Side chain changes in a minibinder against an ESX-1 secretion-associated protein

The surface covered by this binder consisted of two helical stretches and the loop between them, on an ESX-1 secretion-associated protein from Micromonosporaceae. It offered aliphatic and aromatic side chains interspersed with charged ones. All structures and binding outcomes here were computed, not measured.

Target sequence: MTGGSGDGFTVDPTALESFSKTSYARADDFDEIRGRLRDGAVGRSSFGIMPASFTLYEQYESCLDECLQALADGSEVMEVIADAVTAERDSYVNSDAAAQARFGG

Starting binder, 88 residues: SSSDEFFESLSPEVREMIQLEYIFEPLIEVSDILEEAIEKGEKLPKSEKKAIKKDLKEFKKILKDMDSELAKTAKESIKFLEKELDKQ

Computed backbone of the complex, before any changes:
């Protein structure tokens, strides 16, 4: 057993559950902003045919695509974190239950 | 308050795009209005020109402190639209 076993019991499973819920909420926040930017996206014809509009459209599209990808990546990271924290919480709960059953016998 | 903390955690580029979202739809609308008027040789109503001038001025204020290439190009596009609007 590691020397941190006593420190392991400072982790409250309810705090882990709350952190996981917050991480999922952040993933939803990323998805919401991504959806808003995607839904507000404009096509080439919306910028008109004036010369200045071509450069603005091309830069806008490139920056928007990069932002949409970054928001999708952020959402995925928050979901991975939330899943990992949930698995950690379940591991602590299962280890505690197994230990109680052993000593109860 | 948690929404404010989340916004501040976003990269500067994403935060800028979120702020610019509020001006791109209206800016495109102004561009379309002016383009149609120019193509048809029609003058814009006085009230519409005044509203557009006000919008372009506000867009310039939002862009004032932004230094990205996208913001620079948006500022140049607004200046172009202002010049075309003055011809109306």
């Amino acid at each position: 057993m590691t020397g941190g076993s006593g420190d392991g019991f400072t982790v409250d499973p309810t705090a882990l559950e709350s952190f996981s819920k917050t991480s999922y909420a952040r993933a939803d926040d990323f998805d919401e902003i991504r959806g808003r930017l995607r839904d507000g996206a404009v096509g080439r014809s919306s910028f008109g045919i004036m010369p200045a509009s071509f450069t603005l459209y091309e830069q806008y599209e490139s920056c928007l695509d990069e932002c949409l990808q970054a928001l999708a990546d952020g959402s995925e990271v928050m979901e991975v974190i939330a899943d990992a924290v949930t698995a950690e919480r379940d591991s602590y709960v299962n280890s505690d239950a197994a230990a109680q059953a052993r000593f109860g016998g | 308050s948690s929404s404010d903390e989340f916004f501040e955690s976003l990269s500067p580029e994403v935060r800028e795009m979120i702020q610019l979202e509020y001006i791109f739809e209206p800016l495109i609308e102004v561009s379309d209005i002016l383009e149609e008027a120019i193509e048809k040789g029609e003058k814009l109503p006085k009230s519409e020109k005044k509203a557009i001038k006000k919008d372009l001025k506000e867009f310039k204020k939002i862009l004032k402190d932004m230094d990205s290439e996208l913001a620079k190009t948006a500022k140049e596009s607004i200046k172009f639209l202002e010049k075309e609007l003055d011809k109306q």

The binder's first helix lay against the target around Phe30 and Ile33. Its second helix ran past target Leu37 and Tyr60 to the loop carrying Val42 and Ile49, and its fourth covered target Thr55, Leu56 and Gln59. Each round altered the best design so far, called the parent, and only improvements were carried forward.

Round 1 tried L70F in the fourth helix, where the leucine rested against target Gln59, Tyr60 and Cys63. The change was predicted to leave the binder holding the target less tightly. No reliable bound structure emerged, so poor room for the larger ring was only a possible explanation.

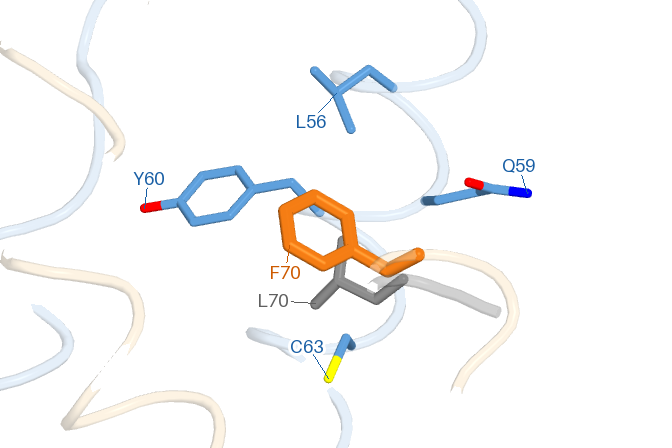
L70F beside target Leu56, Gln59, Tyr60 and Cys63, with the old side chain gray, the new one orange and target residues blue. Each close-up shows one of several predicted models, with close polar atoms joined by dashes; the text goes by what most predictions agree on, which may be fewer bonds.

Round 2 made I38L in the second helix, where the isoleucine only grazed target Met50. The binder was predicted to bind about as before. The leucine brushed target Ile49 instead, suggesting a position too peripheral for the branching of its side chain to matter.

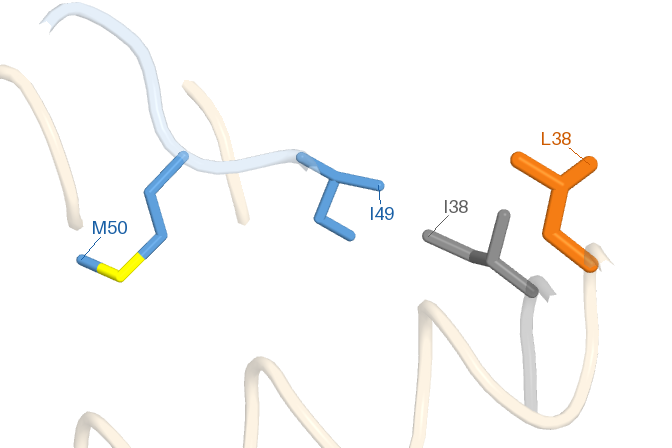
I38L near target Ile49 and Met50.

Round 3 tried I28F in the second helix, replacing an isoleucine that touched Val42, Ser46 and Phe47 in the target loop. Against the parent, it won on predicted binding, and it was kept. The phenylalanine met target Val42, Arg44, Met50, Leu56 and Tyr57. Its ring apparently spanned the space between the loop and the following helix, which the shorter isoleucine had not.

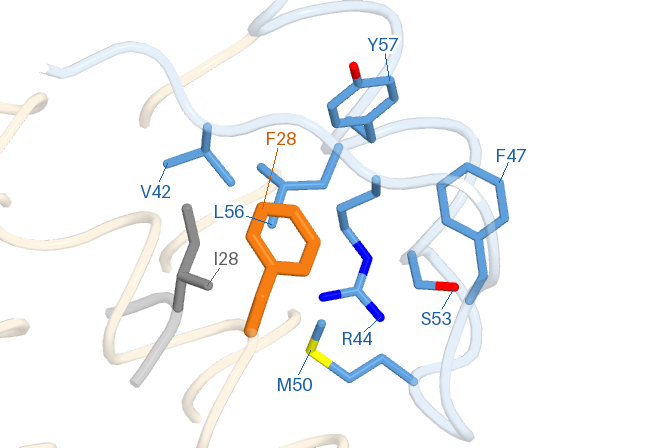
I28F among target Val42, Arg44, Met50, Leu56 and Tyr57.

Round 4 combined L10H, I18T and E35L. Binder Leu10 had touched target Phe30, Ile18 had met target Ile33 and Leu37, and Glu35 had lain against target Ile49. Together the changes were expected to leave binding far weaker. The complex could not be modelled with confidence. Making two hydrophobic contacts more polar was a plausible cause, but no single change could be blamed.

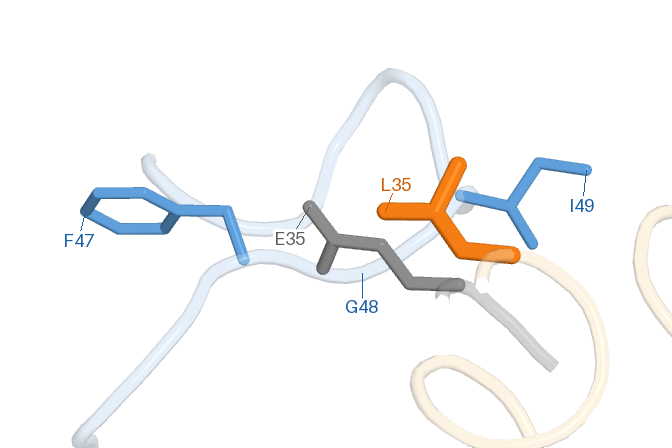
E35L beside target Phe47, Gly48 and Ile49.

Round 5 combined E21I, Y22E and F80E. Binder Glu21 had touched target Leu37 and formed a salt bridge with Arg36, Tyr22 had hydrogen bonded to that arginine, and Phe80 had covered target Ile49, Met50 and Pro51. The resulting binder was predicted to bind more readily, and it became the parent.

The new Ile21 sat among target Leu37, Cys63, Leu64 and Cys67, while Glu22 took over the salt bridge and Glu80 retained only target Pro51. Binder Val14 also left target Cys67 and Leu71. Putting a nonpolar side chain into a nonpolar patch, with the charge moved next door, may have outweighed the losses, although the changes were not tested separately.

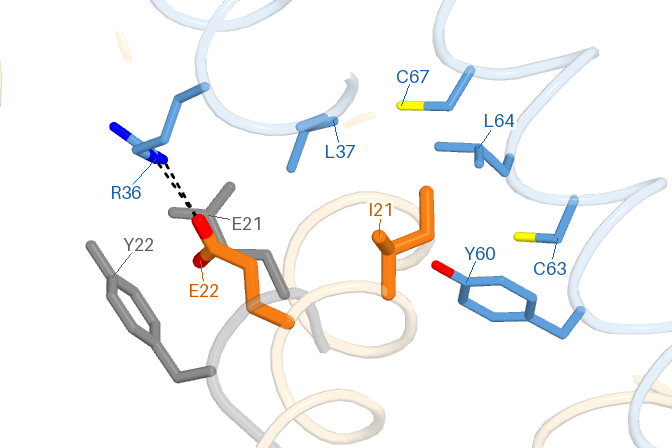
E21I and Y22E near target Arg36, Leu37, Cys63, Leu64 and Cys67, with the old binder laid onto the new pose.

Round 6 tried F24A in the second helix, where the ring lay against target Leu56 and Tyr60. It beat the parent on computed binding and was carried forward. The alanine still touched target Tyr60, binder Ile21 now reached that tyrosine too, and binder Glu25 hydrogen bonded to it and met target Val42. Some contacts elsewhere were lost, but removing the ring seemingly let the helix settle around the tyrosine.

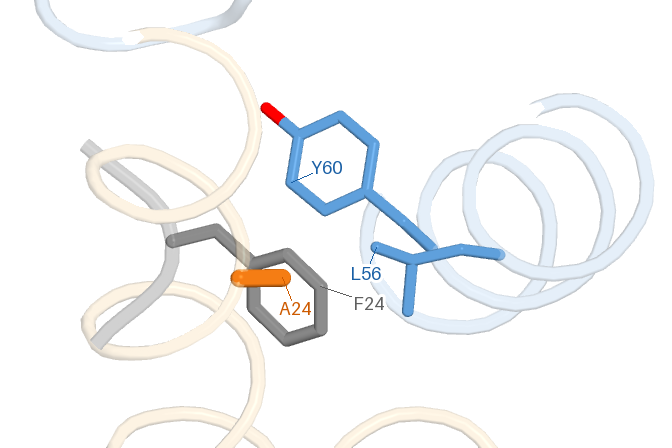
F24A beside target Leu56 and Tyr60.

Round 7 made E69V in the fourth helix, where the glutamate scarcely reached target Gln59. This was predicted to loosen binding. The valine was just as marginal, while binder Met17 lost target Glu66 and binder Ile21 lost target Cys63. Other contacts formed, so the interface gave no clear explanation.

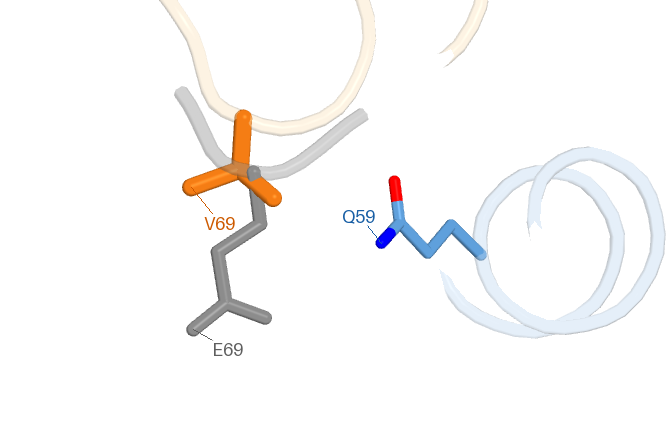
E69V near target Gln59.

Round 8 combined E25A, T73L and S77E. Binder Glu25 had touched target Val42 and hydrogen bonded to Tyr60. Binder Thr73 had met target Thr55 and Leu56 and hydrogen bonded to Gln59, while binder Ser77 had skimmed target Met50, Ala52 and Leu56. The variant was predicted to bind less readily. Leu73 kept the same neighbours and Glu77 hydrogen bonded to target Ser53, but both earlier hydrogen bonds disappeared. That trade may have been unfavorable, though each change's share was unknown.

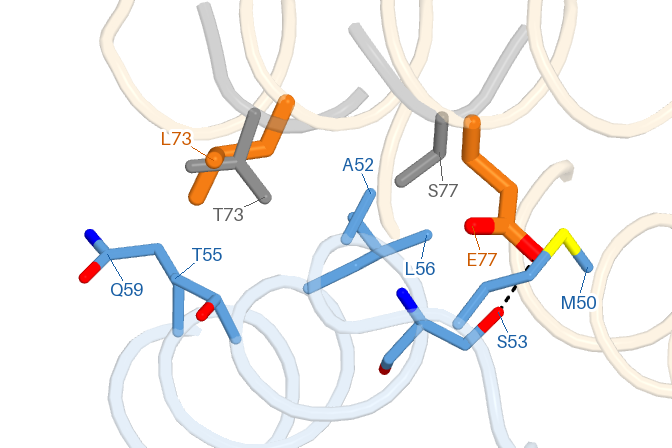
T73L and S77E near target Ser53, Thr55, Leu56 and Gln59.

Round 9 tried F28V, where the parent's ring contacted target Val42, Arg44, Leu56, Tyr57 and Tyr60. Against the parent, it lost on predicted binding by a wide margin. Valine kept target Val42, Arg44 and Tyr57 but fell short of Leu56 and Tyr60. Like the original isoleucine, it seemed too small to fill the space.

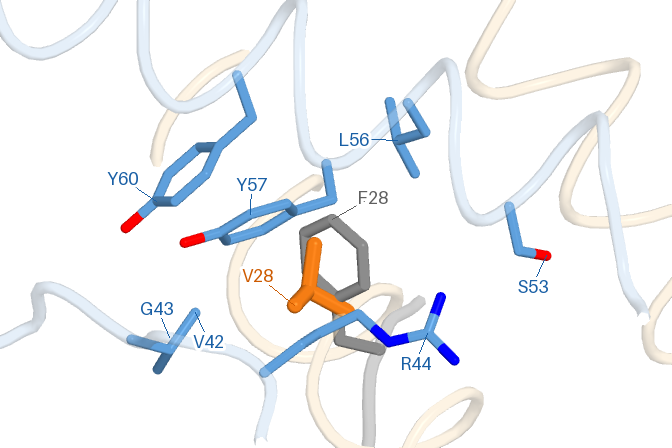
F28V among target Val42, Arg44, Leu56, Tyr57 and Tyr60.

Round 10 made E22T, replacing the glutamate that paired with target Arg36 and touched Leu37. The binder was predicted to hold on about as tightly, and the parent stayed. Threonine made no salt bridge and only brushed target Leu37. The ion pair therefore seemed to contribute little, as often happens when water competes for both charges.

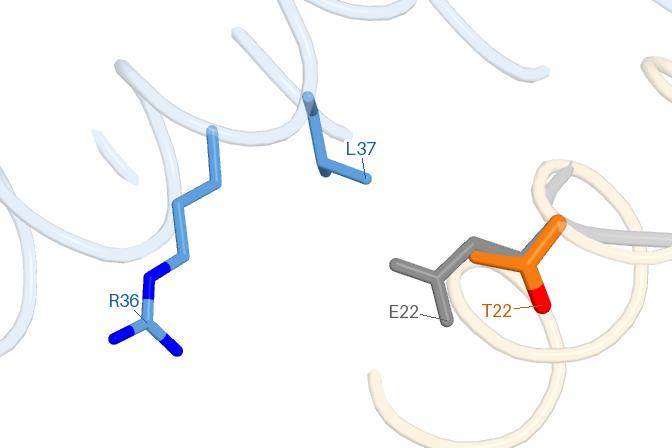
E22T beside target Arg36 and Leu37.

Round 11 tried S31N in the second helix, where the serine touched target Met50. The variant was expected to bind much as before and was not kept. Asparagine lightly skimmed target Ser46, Phe47, Gly48, Met50 and Ser53, while binder Phe28 and Asp32 both lost target Arg44. That suggested the salt bridge from Asp32 was dispensable too.

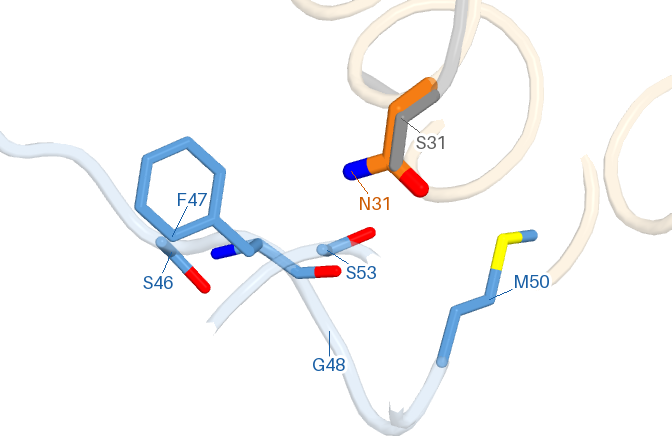
S31N near target Ser46, Phe47, Gly48, Met50 and Ser53.

Round 12 made E25Q, at the glutamate that lay against target Val42 and hydrogen bonded to Tyr60. It fell behind the parent on modelled binding. Yet glutamine preserved those contacts and added a hydrogen bond to the backbone of target Gly40, so the contacts did not explain the result. The negative charge may have mattered, which would also fit round 8.

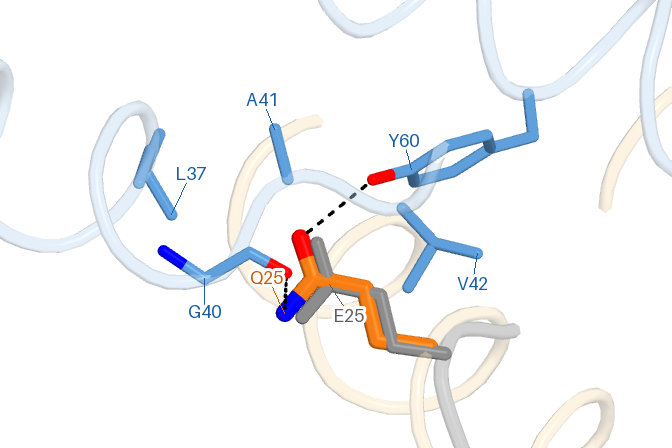
E25Q beside target Gly40, Val42 and Tyr60.

Round 13 tried L27P within the second helix, where the leucine leaned on target Leu56. This was expected to leave the binder holding far less tightly. No dependable pose was found. Proline lacks the backbone amide hydrogen that a helix uses, so it plausibly distorted the helix carrying most of the interface.

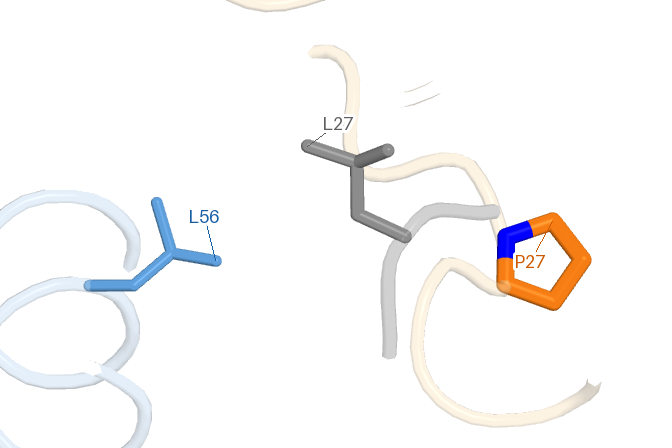
L27P near target Leu56, with the variant laid onto the earlier design's pose.

Round 14 made E69H, at the glutamate that grazed target Gln59. The binder was predicted to bind less readily. Histidine lay against that glutamine and hydrogen bonded to it, but binder Leu10 lost target Phe30, and binder Met17 lost target Glu66 and Cys67. The local gain may have come with poorer seating elsewhere.

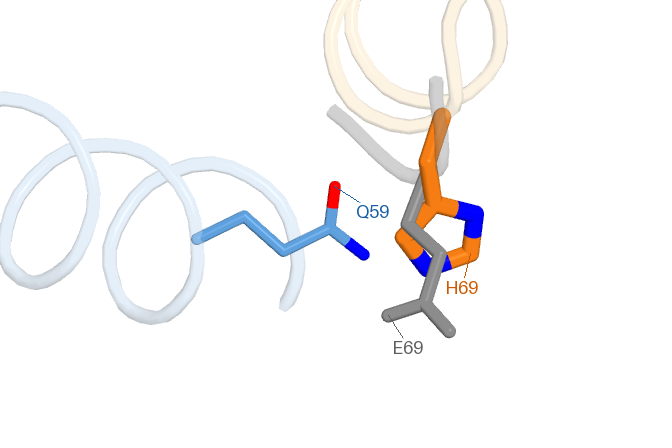
E69H beside target Gln59.

Round 15 tried F6R in the first helix, where the ring covered target Arg26, Asp29, Phe30 and Ile33. Against the parent, it lost on computed binding. Arginine retained only target Asp29, and binder Glu22 lost its salt bridge. A flexible, charged side chain was presumably a poor substitute for a ring on this partly hydrophobic patch.

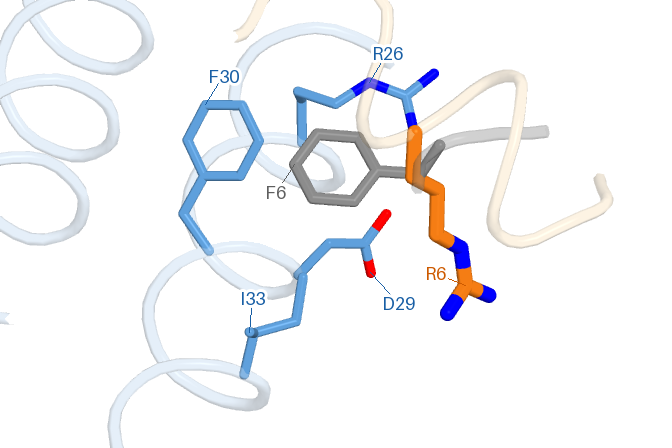
F6R among target Arg26, Asp29, Phe30 and Ile33.

Round 16 made F28T, at the ring lodged among target Val42, Arg44, Leu56, Tyr57 and Tyr60. Predicted binding became far weaker. The binder could not be placed reliably, but threonine is about the size of valine and more polar, so the result fitted a need for hydrophobic bulk.

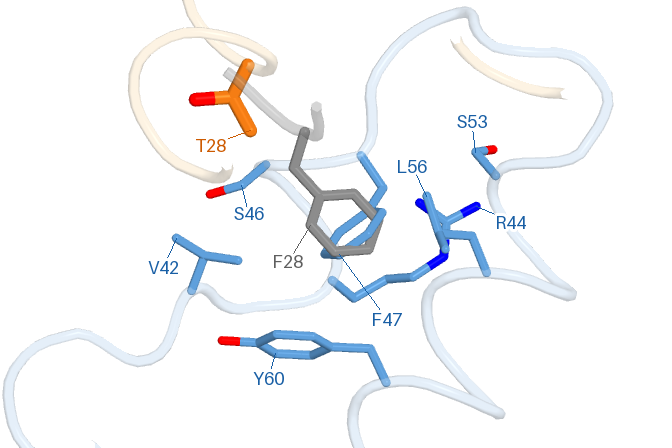
F28T near target Val42, Arg44, Leu56 and Tyr60.

Round 17 tried I21W, where the isoleucine nestled among target Leu37, Tyr60, Cys63, Leu64 and Cys67. The variant was predicted to bind far less readily. Tryptophan touched only target Leu37 and Tyr60, and neighbouring binder Glu22 lost its contacts. The indole was probably too large for the recess that isoleucine had occupied.

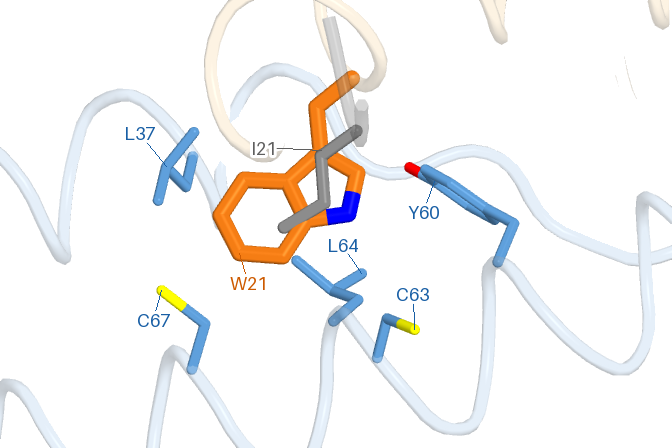
I21W among target Leu37, Tyr60, Cys63, Leu64 and Cys67.

Round 18 made E69L, again replacing the glutamate at the fringe of target Gln59. It trailed the parent on modelled binding. Leucine made fuller contact with the glutamine, but binder Leu10, Met17 and Ile21 lost target Phe30, Glu66 and Leu37, respectively. Every replacement at position 69 removed a negative charge and cost that Met17 contact, hinting at an indirect effect on how the binder sat.

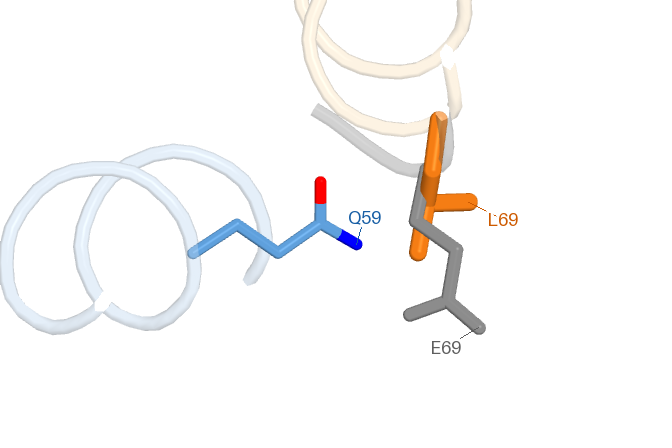
E69L beside target Gln59.

Round 19 tried I18Y in the second helix, where the isoleucine touched target Leu37. With this change, the binder was predicted to hold the target less tightly. Tyrosine reached target Ile33 and Cys67 as well as Leu37, while binder Glu22 lost its contact with that leucine. Crowding was a possible cause, though the contacts did not settle it.

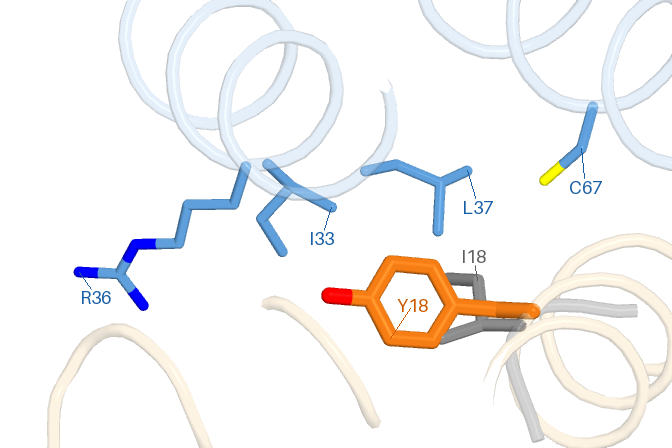
I18Y near target Ile33, Arg36, Leu37 and Cys67.

The best design overall was the parent established in round 6, carrying E21I, Y22E, F24A, I28F and F80E. Its predicted binding was far better than that of the starting binder, and its interface was modelled with confidence.

Final binder sequence: SSSDEFFESLSPEVREMIQLIEIAEPLFEVSDILEEAIEKGEKLPKSEKKAIKKDLKEFKKILKDMDSELAKTAKESIKELEKELDKQ

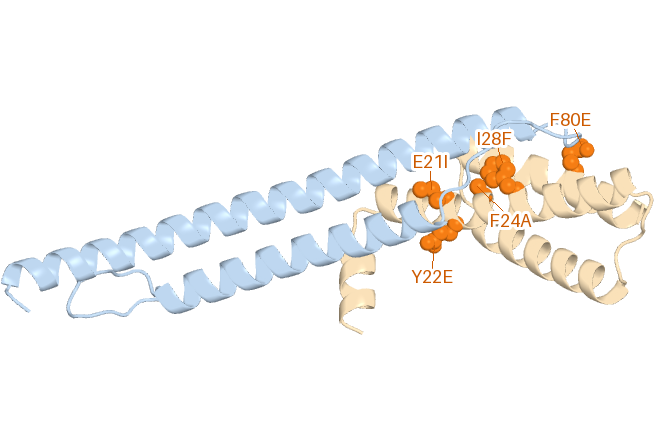
The final complex, with the target pale blue, the binder pale orange and side chains that differ from the start as orange spheres.

For this target, the predictions favored a binder whose second helix matched side chain size to each site. Position 28 did best with phenylalanine, bridging target Val42 and Arg44 in the loop to Leu56, Tyr57 and Tyr60 in the helix. Position 21 suited a medium hydrophobic residue, isoleucine, between target Leu37 and Leu64. Beside target Tyr60, the preference was for a small alanine at position 24 and glutamate at 25. On the binder's flanks, the predictions favored keeping aromatic Phe6, aliphatic Ile18 and Leu70, and Glu69 despite its slight contact. Positions 22, 31 and 38 tolerated the replacements tried.

The predictions argued most strongly against small side chains at binder position 28, tryptophan at 21, proline within the second helix, and the combination of L10H, I18T and E35L. They also gave little reason to chase extra hydrogen bonds or salt bridges, since added hydrogen bonds often accompanied weaker predicted binding and salt bridges could be lost at little apparent cost.